User: How does this antibody Fv sit on its target, an Asgard group transcription regulator containing an AsnC/Lrp ligand binding domain?

Target: MITAFVSLSVAPGSDEDIVKKVINDSIVSEAWLTTGEFDVLLILVAHDAEQVNDYVSKNLRELEDVIRIVVTFGLESIRRVS

Starting design: VH: EVQLVQSGAEVKKPGESLKISCKGSGYSITDYRMGWVRQMPGKGLEWMGIISPKYLYARYSPSFQGQVTISADKSITTAYLQWSSLKASDTAMYYCARAPVKHLGGALDLWGQGTLVTVSS VL: DIVMTQTPLSSPVTLGQPASISCRSSQSLVDDNGRSRLSWLQQRPGQPPRLLIYEASKRFSGVPDRFSGSGAGTDFTLKISRVEAEDVGVYYCMQPFQRYATFGGGTKVEIK

Predicted complex (target, then binder):
Amino acid sequence: MITAFVSLSVAPGSDEDIVKKVINDSIVSEAWLTTGEFDVLLILVAHDAEQVNDYVSKNLRELEDVIRIVVTFGLESIRRVS
Amino acid sequence: EVQLVQSGAEVKKPGESLKISCKGSGYSITDYRMGWVRQMPGKGLEWMGIISPKYLYARYSPSFQGQVTISADKSITTAYLQWSSLKASDTAMYYCARAPVKHLGGALDLWGQGTLVTVSS
Amino acid sequence: DIVMTQTPLSSPVTLGQPASISCRSSQSLVDDNGRSRLSWLQQRPGQPPRLLIYEASKRFSGVPDRFSGSGAGTDFTLKISRVEAEDVGVYYCMQPFQRYATFGGGTKVEIK
Repeated sequence: MITAFVSLSVAPGSDEDIVKKVINDSIVSEAWLTTGEFDVLLILVAHDAEQVNDYVSKNLRELEDVIRIVVTFGLESIRRVS
Repeated sequence: EVQLVQSGAEVKKPGESLKISCKGSGYSITDYRMGWVRQMPGKGLEWMGIISPKYLYARYSPSFQGQVTISADKSITTAYLQWSSLKASDTAMYYCARAPVKHLGGALDLWGQGTLVTVSS
Repeated sequence: DIVMTQTPLSSPVTLGQPASISCRSSQSLVDDNGRSRLSWLQQRPGQPPRLLIYEASKRFSGVPDRFSGSGAGTDFTLKISRVEAEDVGVYYCMQPFQRYATFGGGTKVEIK
């Protein structure tokens, strides 16, 4: 399994519409409404990078309200040692 | 006929509440978001916020976050702009304007006639 | 947080002559499909605004062809090829690119 961080810039008033459209897709682990340059952060959990790219292309890039997409892949999870 | 019809002019005193309305008709209401724009006397346009027709969640510019409430009725035919406590600085013309969910790149393609709000002692 | 800067603030023109209005954004308005998401609005005296141009260069339905938009990225221009009396008013650029929209400060077009 791999983790991808998908940052979206979206049209005004569309962020919640987009999140509600995708939040129940099995690949989507979390969705965040964010401040800064991007408006929505999706955390995807997938078998491989091809699954992430297919999902983004098919389900996100086709949405008129999605202005920009940046996909960042997690290389390694590093957790605090307790 | 495709139109946005706003409620009539208001004369209020500081501290009073107010809710003004914008009713859309003649088009598929669910295909458009409804925005609100302020124009202070002799000044330019200020984008206040917008509401989605599907989930009725409003999004505000930072200058207006917490200052006003944007809402819509359950049928989404009428959007509202409301103040809990008006200030003299709220004196302005208020426009509603729709933005297509699809097409036009987020442009505001139809505007209401405006509602003049005057707040004075 | 996208700042829109319009110039000039006022543009007096002779009837029948061209007018040119500039709008600059603090960051690129180009989406992932290469479209610049910038609108131009006209507000005649005593009237609500109306849409003229969307996506930087596309004329909205019913807008006369003397109005044209150009530019990409951060620099945009609205041109009126031959100003008519009915073109008097204030012109605004608007970006609906991210989180919330912003307007330019406006450019007043007036005769003479």

Expert: All structures and binding outcomes here come from computation, not measurement. Numbering is sequential along each chain, and binder residues are labelled heavy or light.

Heavy Arg33 forms salt bridges with target Asp17 and Asp65, while heavy Trp47, heavy Ile50 and light Pro96 surround target Pro12. Light CDR1 and CDR3 lie against the target strand carrying Ile67 and Arg68. This design is the first template, the running best on which each step builds.

User: What does light arginine 99 to glycine do?

Expert: The arginine's backbone hydrogen-bonds to target Asp39. Computed binding goes down, and no reliable pose emerges. Glycine may make the loop too flexible to hold that bond.

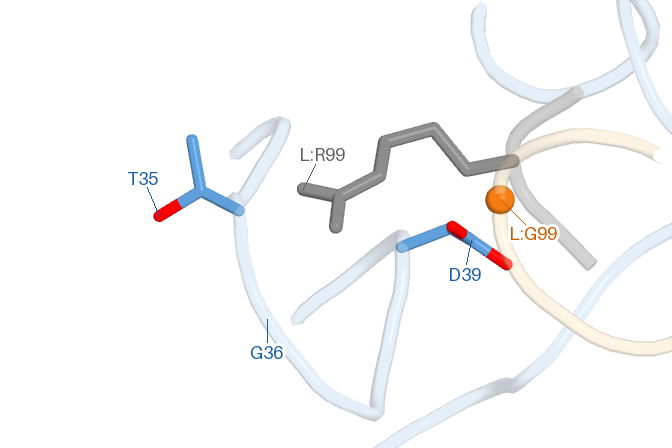
Light arginine 99 to glycine, with the old side chain gray, the new residue orange, and target Thr35, Gly36 and Asp39 blue. The close-ups each come from a single predicted structure, whose polar contacts are dashed; only those that persist from model to model count as bonds in the text.

User: What about heavy lysine 102 to histidine with light glutamine 98 to leucine?

Expert: The lysine rests against target Glu64, and the glutamine hydrogen-bonds to the backbone of target Glu37. This is a poorer predicted binder, with an uncertain pose. Losing either the charge or the amide could matter on this acidic surface.

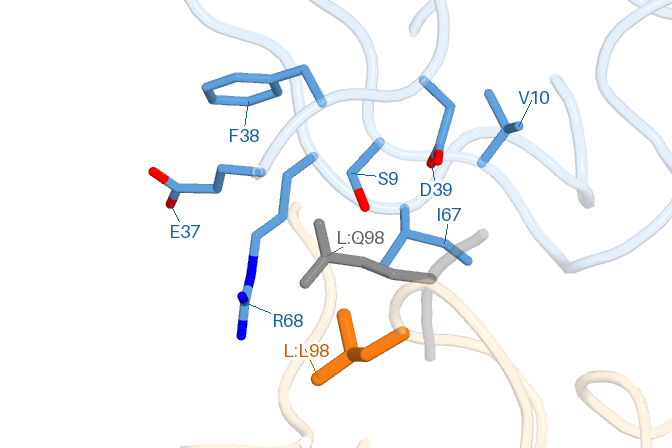
Light glutamine 98 to leucine, near target Glu37 and Asp39.

User: And heavy valine 101 to lysine with light arginine 99 to tyrosine?

Expert: The valine grazes target Glu64 and Asp65; the arginine's backbone bonds to target Asp39. Computed binding falls sharply, leaving no dependable pose. Both replacements of light Arg99 remove a positive charge near acidic residues, a possible cost, though the lysine may also contribute here.

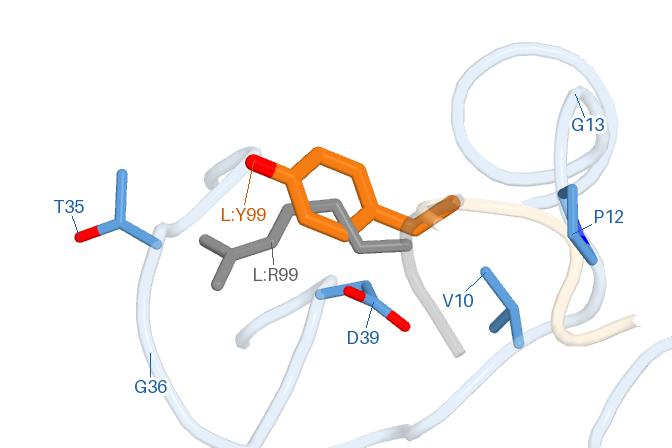
Light arginine 99 to tyrosine, overlaid on the earlier pose near target Asp39.

User: Does heavy histidine 103 to leucine matter?

Expert: The histidine only brushes target Glu64. Predicted binding is about the same, so the template stays. Leucine makes equally faint contact, suggesting that neither side chain contributes much.

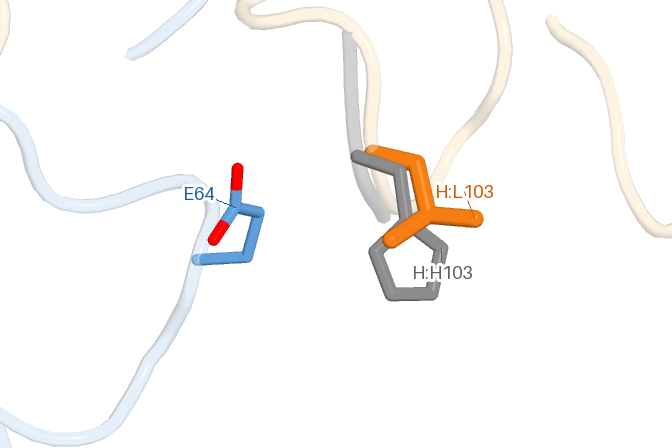
Heavy histidine 103 to leucine, beside target Glu64.

User: What about heavy arginine 59 to glycine with heavy histidine 103 to glycine?

Expert: The arginine forms a salt bridge with target Asp15, and the histidine skims target Glu64. The pair gives a better predicted binder and becomes the template. The bridge disappears, as do hydrogen bonds from heavy Arg33 and light Arg37 to the target backbone, but light Arg99 gains a backbone bond with target Val10. Removing bulk may let light CDR3 settle closer, though neither mutation can be credited alone.

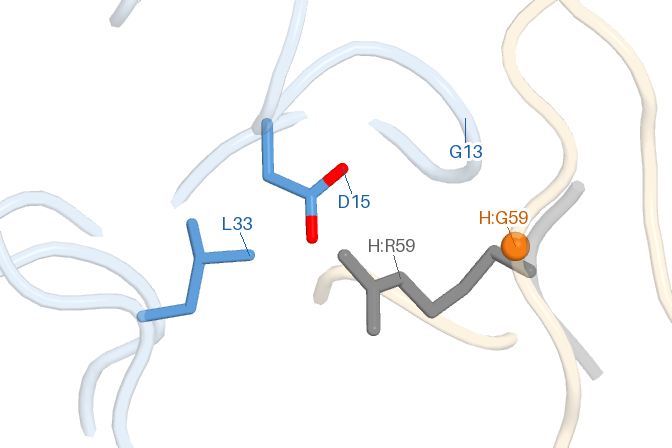
Heavy arginine 59 to glycine, near target Gly13 and Asp15.

User: How about heavy serine 52 to phenylalanine, light proline 96 to tryptophan and light phenylalanine 97 to tyrosine?

Expert: On the target, the serine hydrogen-bonds to Asp17, the proline touches Pro12, and the phenylalanine covers Ile67 and Arg68 while its backbone bonds to Ser9. Computed binding drops steeply, with no trustworthy pose. Three larger side chains probably overcrowd the interface.

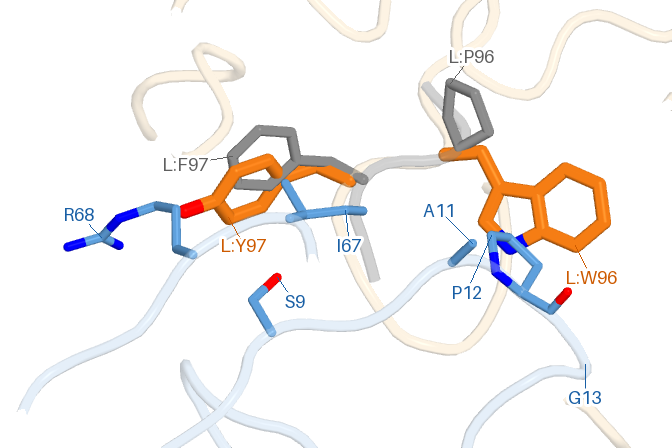
Light proline 96 to tryptophan and phenylalanine 97 to tyrosine, overlaid on the earlier pose near target Pro12 and Ile67.

User: And heavy arginine 33 to lysine, heavy tyrosine 57 to phenylalanine and light valine 30 to isoleucine?

Expert: The arginine bridges target Asp17 and Asp65, the tyrosine lies against target Glu16 and Lys20, and the valine grazes target Arg68. The result is a poorer predicted binder. Lysine keeps only Asp65 and phenylalanine only Glu16, although isoleucine's backbone bonds to Arg68. Lysine probably cannot span both aspartates as arginine's broad tip does, but contacts also shift elsewhere.

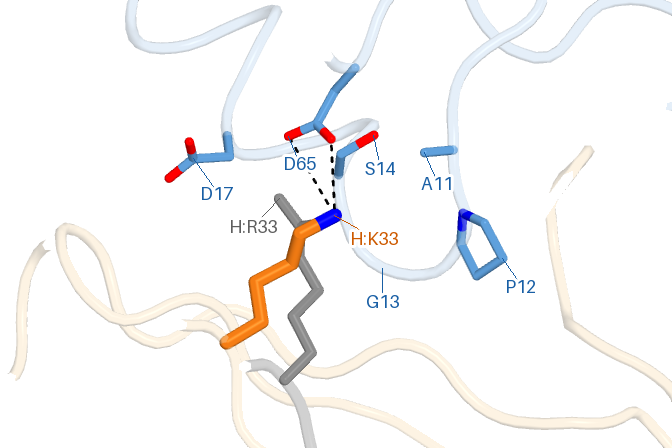
Heavy arginine 33 to lysine, with target Asp17 and Asp65.

User: What follows from heavy tyrosine 57 to lysine with light aspartate 32 to tyrosine?

Expert: Heavy Tyr57 touches target Glu16 and Lys20. The aspartate pairs with target Arg61, touches Arg68 and bonds to the backbones of Ile67 and Ile69. Computed binding goes far down, and the pose is unresolved. A bulky neutral ring is unlikely to replace the aspartate's polar network.

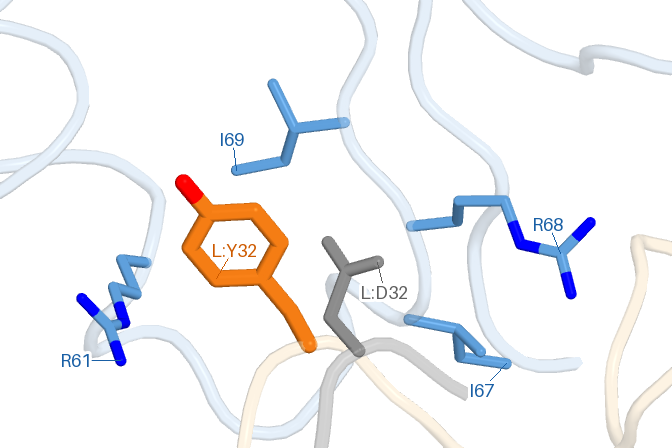
Light aspartate 32 to tyrosine, near target Arg61 and Ile69.

User: What does light tyrosine 100 to histidine do?

Expert: The tyrosine makes glancing contact with target Pro12. Predicted binding hardly changes, and the mutation is not kept. Histidine has no lasting contact, so this position seems peripheral.

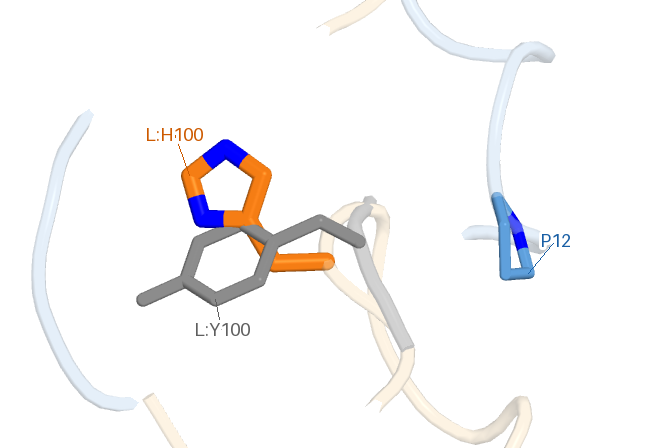
Light tyrosine 100 to histidine, beside target Pro12.

User: And heavy arginine 33 to glutamate?

Expert: Besides bridging target Asp17 and Asp65, the arginine lies against Gly13 and Ser14. This mutation alone makes a much poorer predicted binder, without a settled pose. A negative charge between two aspartates probably turns attraction into repulsion.

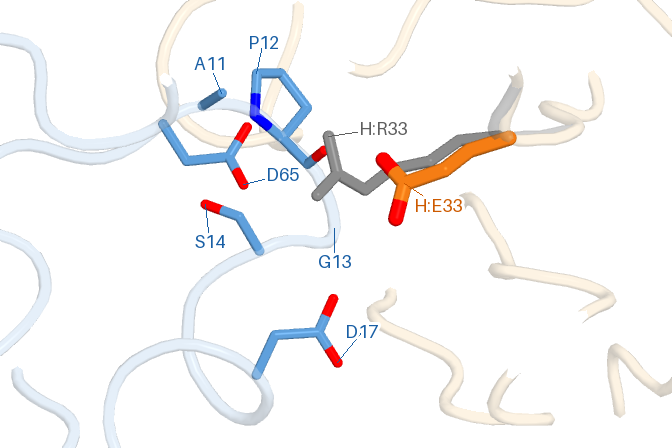
Heavy arginine 33 to glutamate, overlaid on the earlier pose near target Asp17 and Asp65.

User: How about light aspartate 31 to tyrosine?

Expert: The aspartate sits against target Ile67. Computed binding plunges, and the new contacts cannot be placed reliably. The ring may be too large where light CDR1 meets the strand.

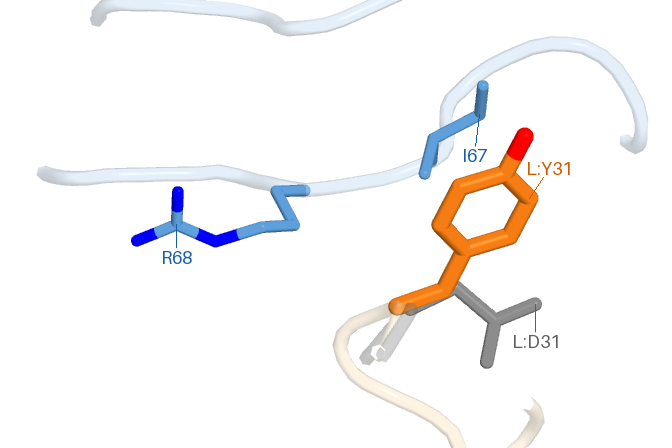
Light aspartate 31 to tyrosine, overlaid on the earlier pose near target Ile67 and Arg68.

User: What about heavy serine 52 to glycine with heavy tyrosine 55 to histidine?

Expert: The serine hydrogen-bonds to target Asp17, and the tyrosine covers both Asp17 and Lys20. Computed binding goes down. Glycine makes no stable contact, histidine keeps only Lys20, and heavy Arg33 loses its bridge to Asp17. The original pair may hold that aspartate in position.

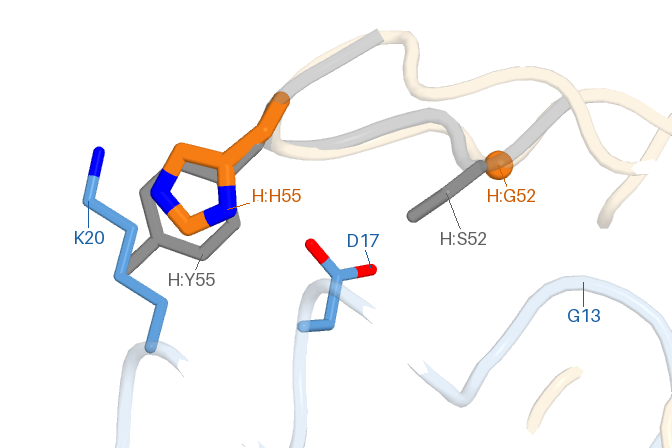
Heavy serine 52 to glycine and tyrosine 55 to histidine, near target Asp17 and Lys20.

User: And heavy isoleucine 50 to leucine with light aspartate 32 to glutamine?

Expert: The isoleucine touches target Pro12, while the aspartate links target Arg61 and the Ile67 strand. This step yields a far poorer predicted binder with no clear pose. Losing the charge facing Arg61 is a plausible cause, though leucine's different branching could also matter.

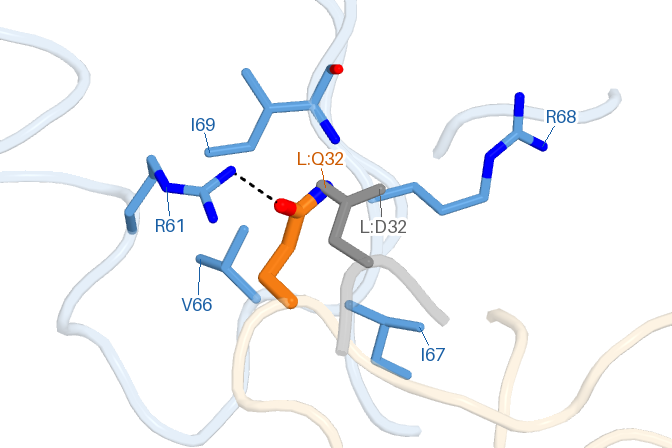
Light aspartate 32 to glutamine, near target Arg61 and Ile67.

User: What of heavy isoleucine 50 to glutamate, heavy tyrosine 57 to histidine and light aspartate 32 to tyrosine?

Expert: On the target, the isoleucine meets Pro12, the tyrosine Glu16 and Lys20, and the aspartate Arg61 and the strand. Computed binding falls a long way, and the placement is uncertain. Burying a charge beside Pro12 may compound the loss of the aspartate.

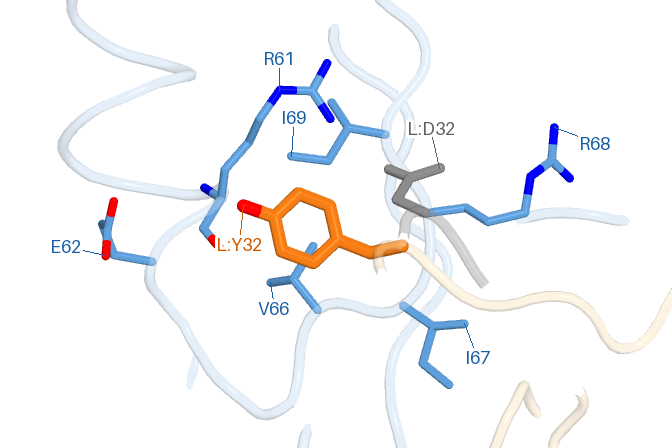
Light aspartate 32 to tyrosine, overlaid on the earlier pose near target Arg61 and Ile67.

User: How about heavy glycine 59 to threonine, heavy glycine 106 to glutamine and light proline 96 to asparagine?

Expert: Neither glycine holds a target contact, and the proline rests on target Pro12. Computed binding goes up, making this the template. Threonine hydrogen-bonds to target Asp15, glutamine touches target Glu64 and bonds to Asp65, and asparagine keeps Pro12. These new bonds to acidic residues may outweigh those light CDR3 loses to target Gly36 and Asp39, but no mutation is isolated.

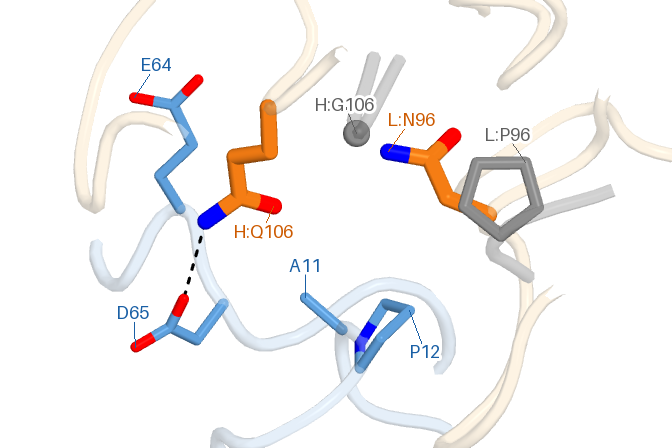
Light proline 96 to asparagine and heavy glycine 106 to glutamine, with target Pro12, Glu64 and Asp65.

User: What does light phenylalanine 97 to methionine do?

Expert: The ring lies against target Ile67 and Arg68. The variant is a better predicted binder and is carried forward. Methionine keeps both contacts, its backbone bonds to target Ser9, and light Gln98 regains its bond to target Gly36. A flexible hydrophobic side chain may let the loop sit more comfortably.

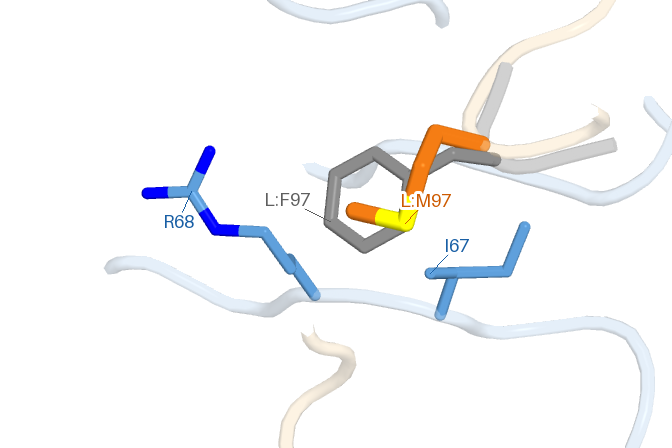
Light phenylalanine 97 to methionine, beside target Ile67 and Arg68.

User: And heavy threonine 59 to arginine, heavy glutamine 106 to glycine and light asparagine 96 to alanine?

Expert: Threonine bonds to target Asp15, glutamine bonds to target Asp65, and asparagine touches target Pro12. Computed binding goes down. Arginine forms salt bridges with target Asp15 and Glu16, and alanine keeps Pro12, but glycine loses Asp65 and heavy Ile50 leaves Pro12. Those losses may outweigh the added bridges.

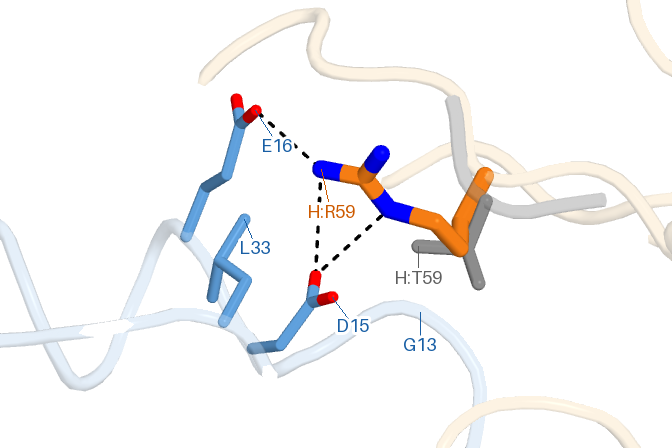
Heavy threonine 59 to arginine, near target Asp15 and Glu16.

User: What about heavy serine 52 to glutamine, heavy threonine 59 to leucine and light glutamine 98 to threonine?

Expert: Serine hydrogen-bonds to target Asp17, threonine to target Asp15, and glutamine to target Gly36, Glu37 and Asp39. A poorer predicted binder results. All three replacements merely brush the target, and new bonds from light Arg99 apparently cannot compensate.

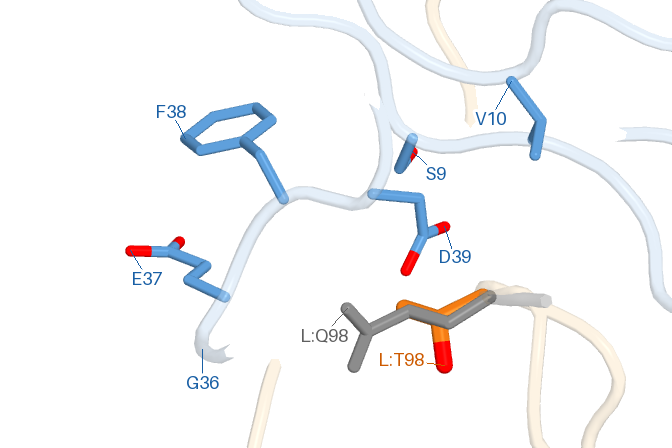
Light glutamine 98 to threonine, near target Gly36, Glu37 and Asp39.

User: Which design comes out best, and what does this target want?

Expert: The best is the template carrying heavy Thr59, Gly103 and Gln106 with light Asn96 and Met97: VH: EVQLVQSGAEVKKPGESLKISCKGSGYSITDYRMGWVRQMPGKGLEWMGIISPKYLYATYSPSFQGQVTISADKSITTAYLQWSSLKASDTAMYYCARAPVKGLGQALDLWGQGTLVTVSS VL: DIVMTQTPLSSPVTLGQPASISCRSSQSLVDDNGRSRLSWLQQRPGQPPRLLIYEASKRFSGVPDRFSGSGAGTDFTLKISRVEAEDVGVYYCMQNMQRYATFGGGTKVEIK

It is a far better predicted binder than the start, with a confidently modelled interface.

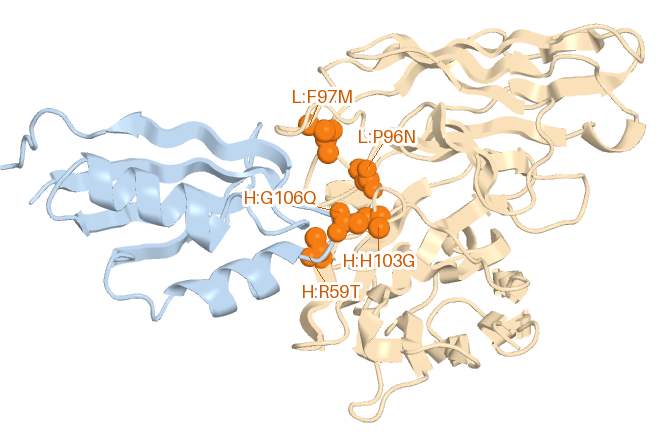
The whole final complex, with the target pale blue, the binder pale orange and side chains that differ from the start as orange spheres.

The predictions favor arginine at heavy 33 between target Asp17 and Asp65, supported by heavy Ser52 and Tyr55, and aspartate at light 32 facing target Arg61. They favor hydrophobic contact from heavy Trp47 and Ile50 around target Pro12, and flexible methionine at light 97 against target Ile67 and Arg68. Neutral hydrogen-bonding side chains at heavy 59, heavy 106 and light 98 appear to suit the acidic patches.

They disfavor a negative charge at heavy 33, tyrosine at light 31 and glycine at light 99. Replacing light Asp32, or putting large rings at heavy 52 and light 96, also looks costly, although that evidence comes only from combined mutations.